Fitting a nanobody around a helical glutamate

A glutamate on a helix of the target marks the site studied here, with loops of the binder gathered around it. The target is a DUF4258 domain-containing protein from Geminocystaceae, and the sequence shown may be one domain of it. All structures and outcomes here reflect how a prediction model sees the interface, and none comes from an experiment.

Target sequence: MSGYFWTKHALSRINERSEIKELWVIDCIENPDKTKLEVDEAGDKIHYYKRIVDFDNRVLEVIVSANSTPPRIISLFFNRNLRNKL

Starting nanobody: EVQLVESGGGLVRAGGSLRLSCAASLRTSKGRIINMGWFRQDPGKEREFVAAIGWLAGYTSYPDSVKGRFTISKDNARNAVYLQMNNLKPEDTAVYYCAVNMFSLRLGSSYQYWGQGTQVTVSS

A model of the two together, with the target as the first chain:
């Protein structure tokens, strides 16, 4: 399952939200409903968005940095602002 | 730096089946496949999405036009994907292209590498 580096923050988020399945995070990166590039002086990031049908159609957001090998999963959460707008 | 080779196309009668294959050759071990997919194109039209499969999670995606008739599968060890096409219709006639999405910040979720295509012709 480990094609990505999980930062300590990202692991903490998944532990806090025991309902989030690791497989949903990987699927969100591999087959997103939408992506957004965040350009930043500290390093560019990709935001991946996917509606999780099996969890009340909530929108999972996963943030990834590719400044290292393997790419790093920085953060993840459900974005309530996009639930009906994705 | 990635080469894709499709095979398995041909002529088949309506209602028949074909199985397409595509193998990816990676020049370096540092590239990471995010997903692989199949697209098709009629002459004079834009390419149409047909199927995709996530490389680690294995989830599949299809448009309504082929859902239930086509099945994508993968073999991670061979860097290969397959498209099983059942109950073929004349409107499925097209050149079918294999594509790979490699992880890249610059391109987001775009497919960066494409095969040369394999012709599928469905006669009535």
């Amino acid at each position: 399952m480990s094609g990505y580096f999980w930062t300590k923050h990202a692991l903490s988020r998944i532990n806090e939200r025991s309902e989030i399945k690791e497989l949903w995070v990987i699927d969100c990166i591999e087959n997103p409903d939408k992506t957004k590039l965040e350009v930043d002086e500290a390093g560019d990031k990709i935001h991946y968005y996917k509606r999780i049908v099996d969890f009340d159609n909530r929108v999972l957001e996963v943030i990834v940095s590719a400044n290292s090998t393997p790419p790093r999963i920085i953060s993840l959460f459900f974005n309530r602002n996009l639930r009906n707008k994705l | 730096e990635v080469q894709l080779v499709e095979s398995g196309g041909g002529l088949v009668r309506a209602g028949g089946s074909l199985r397409l294959s595509c193998a990816a050759s990676l020049r370096t071990s540092k590239g990471r496949i995010i997903n692989m997919g199949w697209f098709r194109q009629d002459p004079g039209k834009e390419r149409e999405f047909v199927a995709a499969i996530g490389w680690l999670a294995g989830y599949t995606s299809y448009p309504d036009s082929v859902k239930g008739r086509f099945t994508i599968s993968k073999d991670n060890a061979r860097n290969a994907v397959y498209l099983q096409m059942n109950n073929l219709k004349p409107e499925d006639t097209a050149v079918y292209y294999c594509a790979v999405n490699m992880f890249s910040l610059r391109l987001g979720s775009s497919y960066q590498y494409w095969g040369q295509g394999t012709q599928v012709t469905v006669s009535s």

Residues are numbered sequentially along each chain, not by an antibody scheme. The glutamate is target E30, which hydrogen-bonds to the backbone of binder W55, L56 and A57 in CDR2, while its own backbone bonds to N35 in CDR1. Each new design is made from, and compared with, the best so far, called the working design.

The first design combines A57K and Y59K in CDR2. Besides bonding to E30, A57 rests against target I26 and D27, while Y59 lies on L23 and D27. The calculation strongly disfavors the pair and finds no reliable pose. Lysine might seem a natural partner for D27, but long, charged chains may fit poorly beside leucine and isoleucine. Neither mutation can be blamed individually.

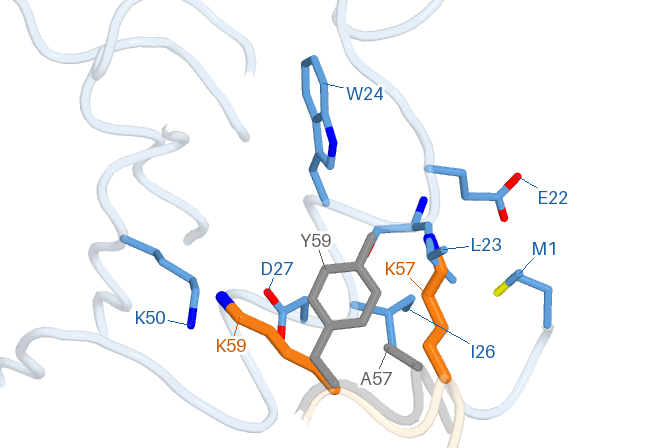
A57K and Y59K laid onto the earlier pose near target L23, I26 and D27, with old side chains gray, new ones orange and target residues blue. Here and below, any dashes link polar atoms that lie close in one sampled model; the discussion ignores those that don't recur across predictions.

Y59T alone replaces the ring lying on target L23 and D27 with a short polar side chain. The calculation is indifferent, and tyrosine stays. Threonine loses L23 but touches D27 and hydrogen-bonds to it, so the new bond may offset the lost packing.

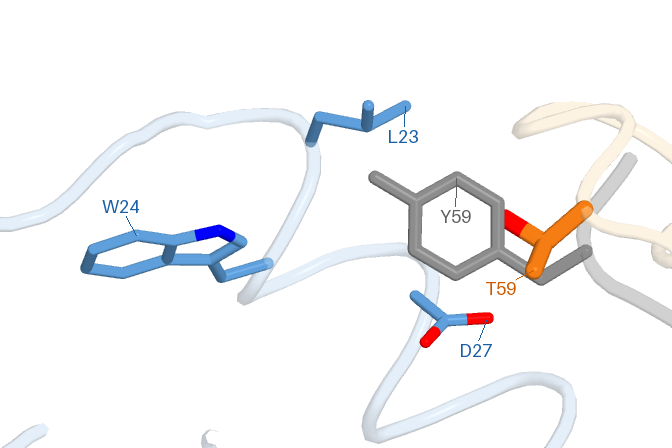
Y59T beside target L23, W24 and D27.

Y59V puts valine over the same two target residues. This design is disfavored, and its placement becomes uncertain. Valine resembles threonine in shape but has no hydroxyl, so it may give up the reach of tyrosine without a hydrogen bond in return.

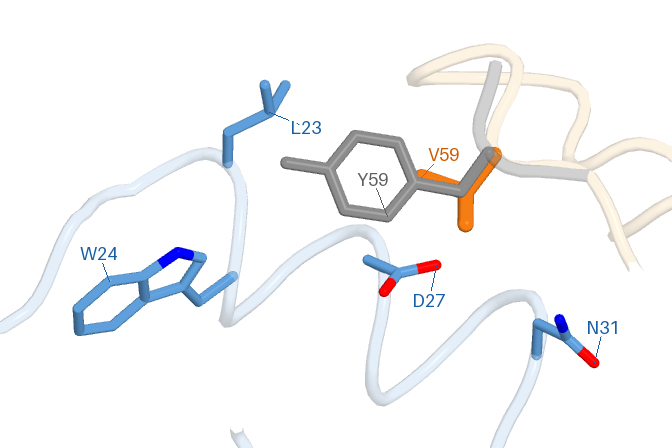
Y59V laid onto the earlier pose near target L23, W24 and D27.

In CDR1, R32F replaces an arginine that touches target G3 and hydrogen-bonds to its backbone. The calculation strongly favors the mutation, and this becomes the working design. Phenylalanine gives up the bond but lies against G3, Y4, P70 and P71. Tyrosine and proline rings offer broad nonpolar surfaces, which probably suit a flat hydrocarbon ring better than a flexible, charged chain.

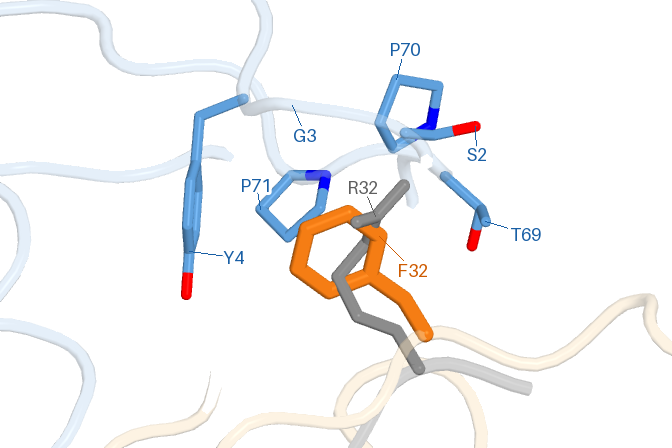
R32F among target G3, Y4, P70 and P71.

L56Y enlarges a CDR2 residue that now contacts target Y4 and I26 and bonds to E30 through its backbone. The design is strongly disfavored. Tyrosine keeps Y4 and the E30 bond while trading I26 for G3, a modest shift that does not explain so large a setback.

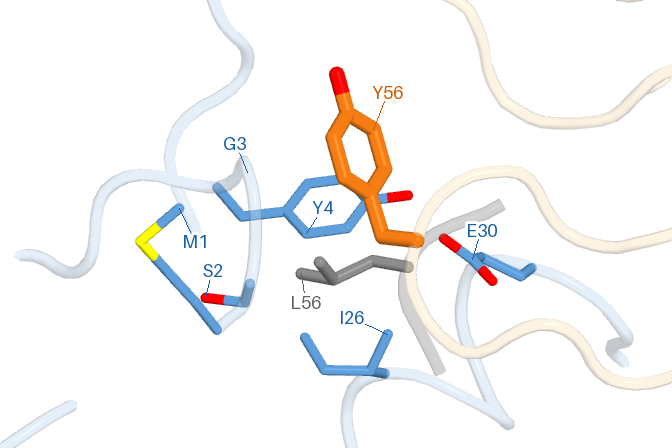
L56Y near target G3, Y4, I26 and E30.

I53Y and G58S are made together in CDR2, where I53 has no lasting contact with the target and G58 only grazes E30. The pair is strongly disfavored, with no dependable pose. Either mutation could act indirectly, by distorting the loop that holds E30.

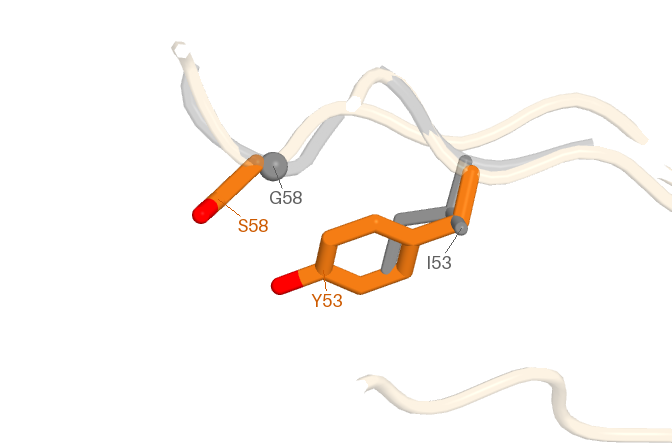
I53Y and G58S laid onto the earlier pose, with no target residue close enough to be drawn.

Another CDR2 design pairs G54R with Y59A. G54 brushes target E30, and Y59 rests on D27. The calculation strongly disfavors it and cannot place the binder with confidence. Arginine may crowd the loop around E30 despite its complementary charge, and alanine offers little surface to D27, but the two effects cannot be separated.

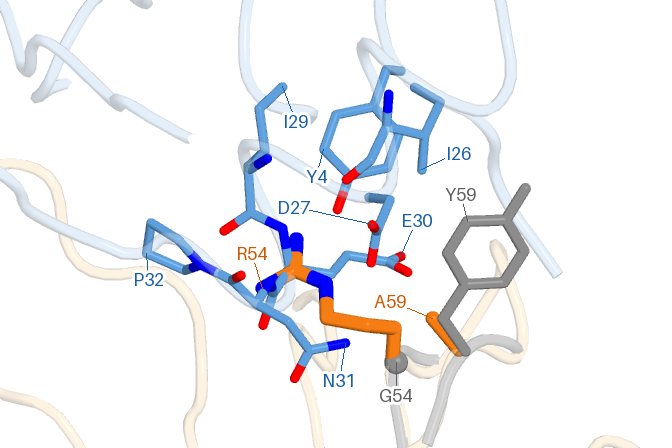
G54R and Y59A laid onto the earlier pose near target D27, E30 and N31.

I34Y alters a CDR1 residue nestled against target Y4, I29 and E30. This mutation is strongly disfavored, and no clear pose emerges. The space that holds isoleucine is plausibly too tight for a long, rigid ring.

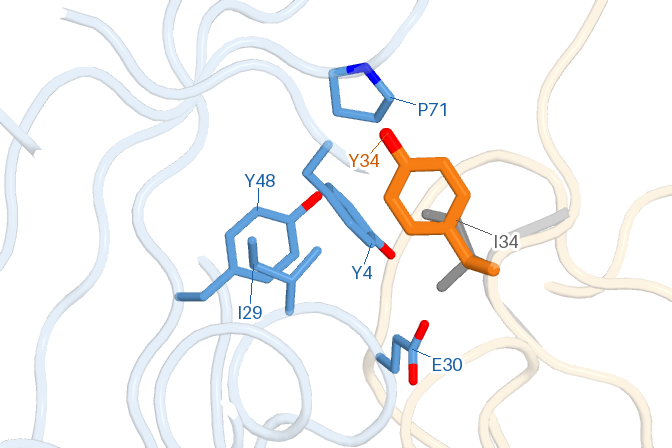
I34Y laid onto the earlier pose among target Y4, I29 and E30.

F32M substitutes a flexible nonpolar chain for the ring on target G3, Y4, P70 and P71. The calculation disfavors it. Methionine retains G3, Y4 and P71 but loses P70, suggesting that shape matters here as well as hydrophobicity.

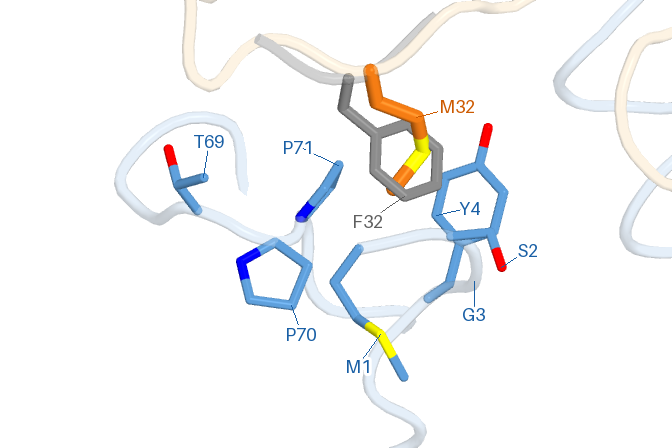
F32M beside target G3, Y4, P70 and P71.

G58T adds a branched side chain to a glycine that scarcely meets target E30. The result is strongly disfavored and lacks a trustworthy pose. Glycine permits backbone angles that other residues resist, and a need for those in CDR2 would also fit the earlier design containing G58S.

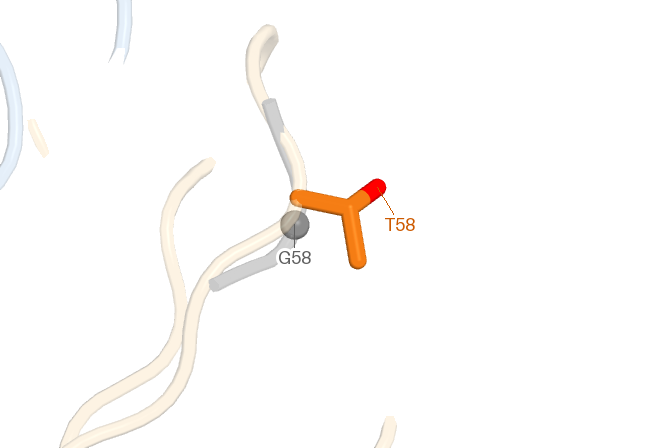
G58T laid onto the earlier pose, with no target residue near enough to be drawn.

In CDR3, G108A adds a methyl group to a residue in glancing contact with target T35 and I46. Small as it is, the mutation is strongly disfavored, and the pose becomes uncertain. The loop may need glycine to turn here, or may pass too close to the target to admit a side chain.

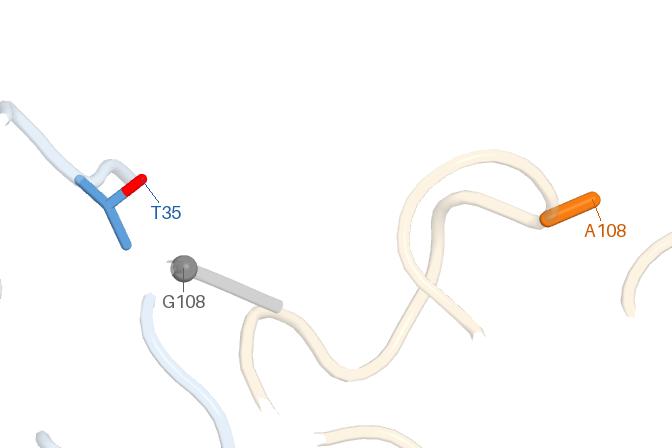
G108A laid onto the earlier pose near target T35.

The next design joins I34V to I53F. I34 touches target Y4, I29 and E30, whereas I53 makes no regular contact. The calculation strongly disfavors the combination. Valine keeps only E30, F53 finds no stable partner, and binder L56 loses I26. Thinner packing around the helix is a likely cause, though either mutation may contribute.

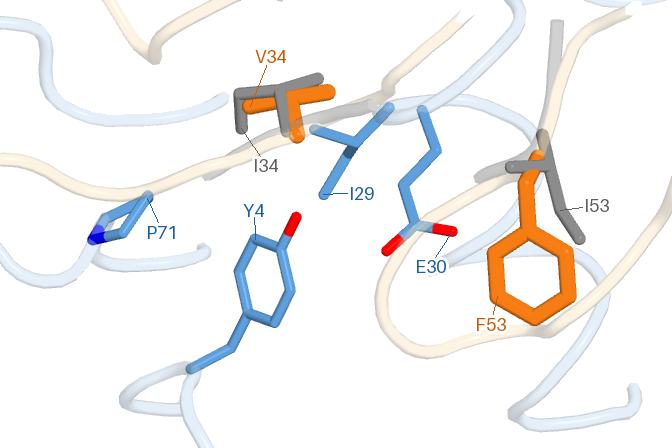
I34V and I53F, with target Y4, I29, E30 and P71.

F32T puts a small polar residue in place of the ring covering target G3, Y4, P70 and P71. It is disfavored. Threonine touches only P71 and is apparently too short to span the patch.

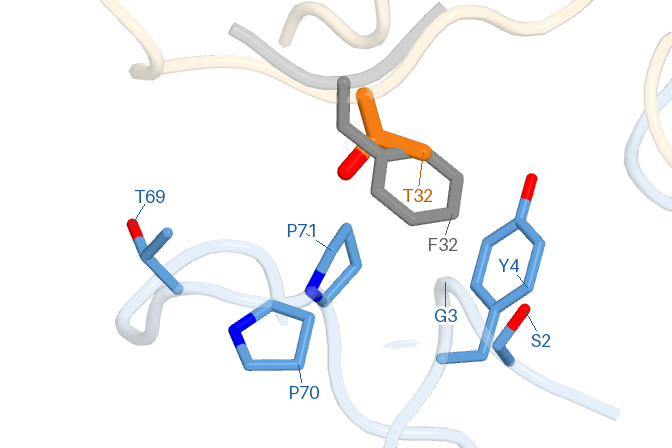
F32T near target G3, Y4, P70 and P71.

L105K changes a CDR3 leucine that touched target A66 at the start but has no persistent contact in the working design. The calculation favors it, and the lysine is carried forward with F32. K105 forms a salt bridge with target D44 and lies against A66, while binder L107 gains contacts with T35 and K36. Lysine seems well suited because its hydrocarbon stem can pack while its charged tip reaches the aspartate.

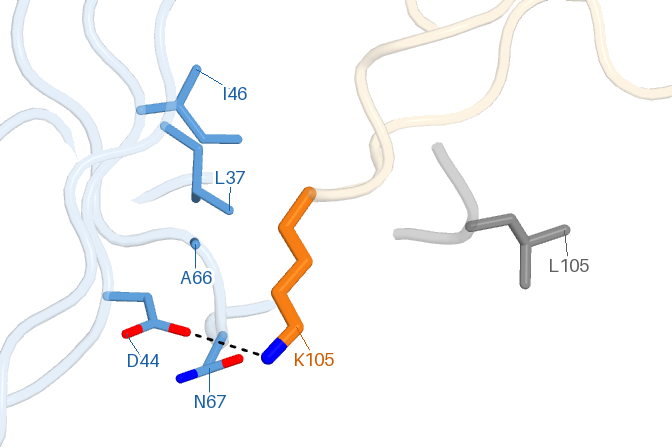
L105K near target D44 and A66, with the old binder laid onto the new pose.

G54L introduces a bulky nonpolar side chain where glycine lightly touches target E30 and N31. The design is strongly disfavored, with no settled pose. Together with the design containing G54R, this suggests that there is little room beside the glutamate, whatever the charge.

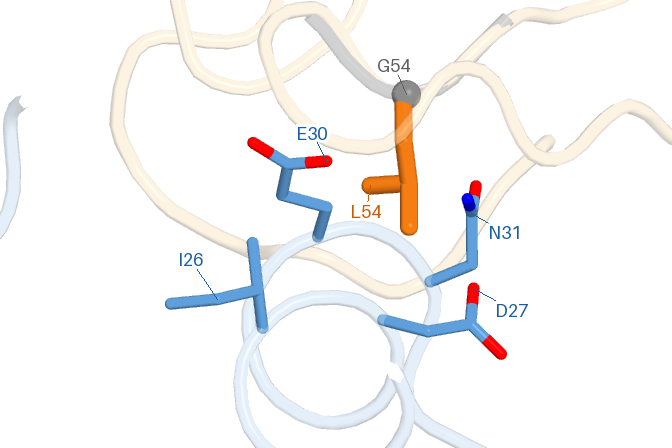
G54L laid onto the earlier pose near target E30 and N31.

A57F and Y59R come next. A57 sits against target I26 and D27 with its backbone bonded to E30, and Y59 covers L23 and D27. The calculation strongly disfavors the pair and gives no convincing placement. As with the two lysines, a large residue at 57 may push CDR2 off the helix, but a positive charge at 59 is also common to both designs and could be responsible.

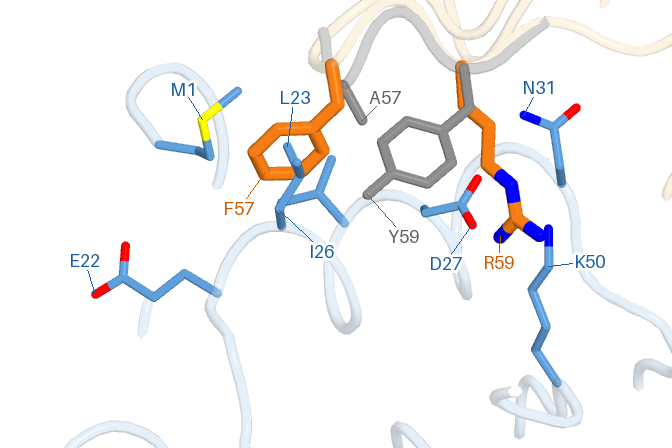
A57F and Y59R laid onto the earlier pose near target L23, I26 and D27.

F103D places an acid in CDR3 where phenylalanine contacts target I46, V64, A66 and P71. This is strongly disfavored, and the binder has no well-defined pose. The mutation probably both removes nonpolar packing and leaves a charge among side chains that cannot compensate it.

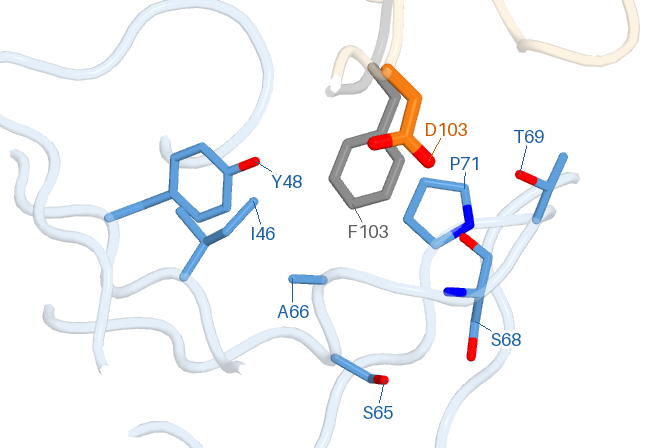
F103D laid onto the earlier pose near target I46, A66 and P71.

F32Y adds a hydroxyl to the ring on target G3, Y4, P70 and P71. The calculation strongly disfavors it. Yet tyrosine keeps all these neighbors and gains a hydrogen bond to the G3 backbone, so the contacts leave the outcome unexplained. An extra hydrogen bond does not guarantee a better prediction.

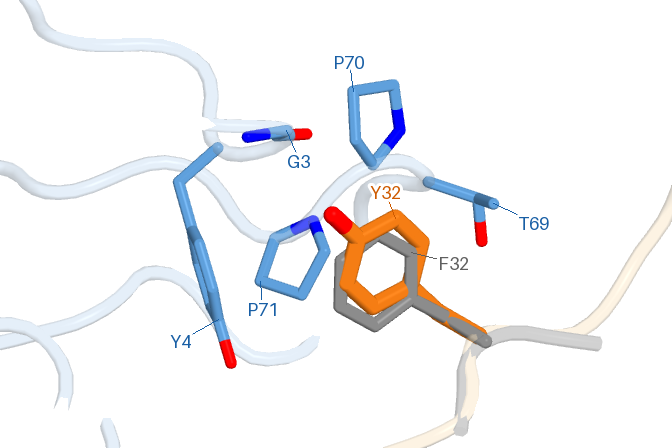
F32Y among target G3, Y4, P70 and P71.

L56Y is now combined with Y59I. L56 contacts target Y4 and I26 and bonds to E30 through its backbone, while Y59 lies on L23 and D27. The calculation favors the pair, and both mutations are kept. Y56 leaves I26, spreads over S2, G3 and Y4, and preserves the E30 bond. I59 holds both L23 and D27, perhaps because it reaches farther than valine. L56Y alone was strongly disfavored, so its effect appears to depend on context. Y59I is never tested alone, and K105 has been added in the meantime, so the gain cannot be assigned to one residue.

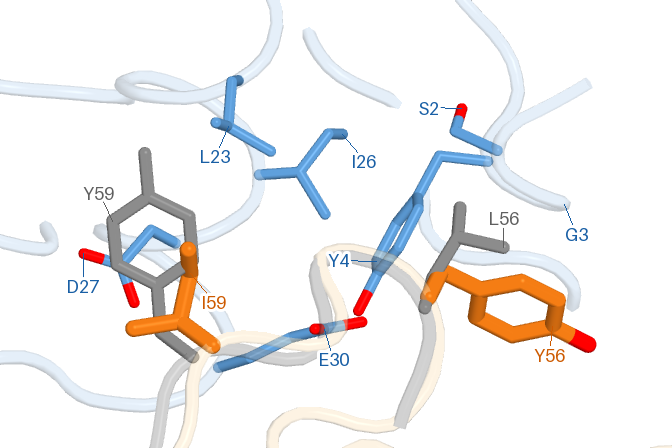
L56Y and Y59I along target S2, G3, Y4, L23, D27 and E30.

This design is the best overall, carrying R32F, L56Y, Y59I and L105K. The calculation strongly favors it over the starting nanobody and models its interface with confidence.

Final sequence: EVQLVESGGGLVRAGGSLRLSCAASLRTSKGFIINMGWFRQDPGKEREFVAAIGWYAGITSYPDSVKGRFTISKDNARNAVYLQMNNLKPEDTAVYYCAVNMFSKRLGSSYQYWGQGTQVTVSS

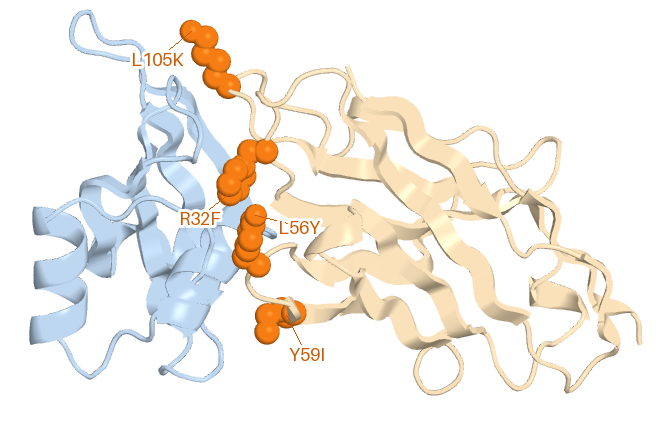
The final complex, with the target pale blue, the binder pale orange and side chains that differ from the start as orange spheres.

The predictions favor a binder that cradles target E30 with backbone hydrogen bonds from positions 55 to 57, supported by N35, and packs nonpolar side chains on either side. Phenylalanine is preferred at 32, against G3, Y4, P70 and P71, over arginine, methionine, threonine and even tyrosine. A second phenylalanine at 103 covers I46, V64, A66 and P71, where an acid is best avoided. Lysine at 105 suits D44, and L107 lies along T35, K36, L37 and I46. Position 59, over L23 and D27, accommodates tyrosine or threonine, and isoleucine in the company of Y56. Tyrosine at 56 is favored only in the design that also has I59 and K105.

The calculation also favors keeping glycine at 54, 58 and 108 and isoleucine at 34. Alanine at 57 and isoleucine at 53 are the safer choices, although they are changed only in pairs. Designs that put bulk or positive charge into CDR2 near D27 and E30 mostly fare poorly, so an acidic target residue alone is not a reason to add a basic one. The modelled site rewards charge where a side chain has room to reach its partner and the close fit around the helix is preserved.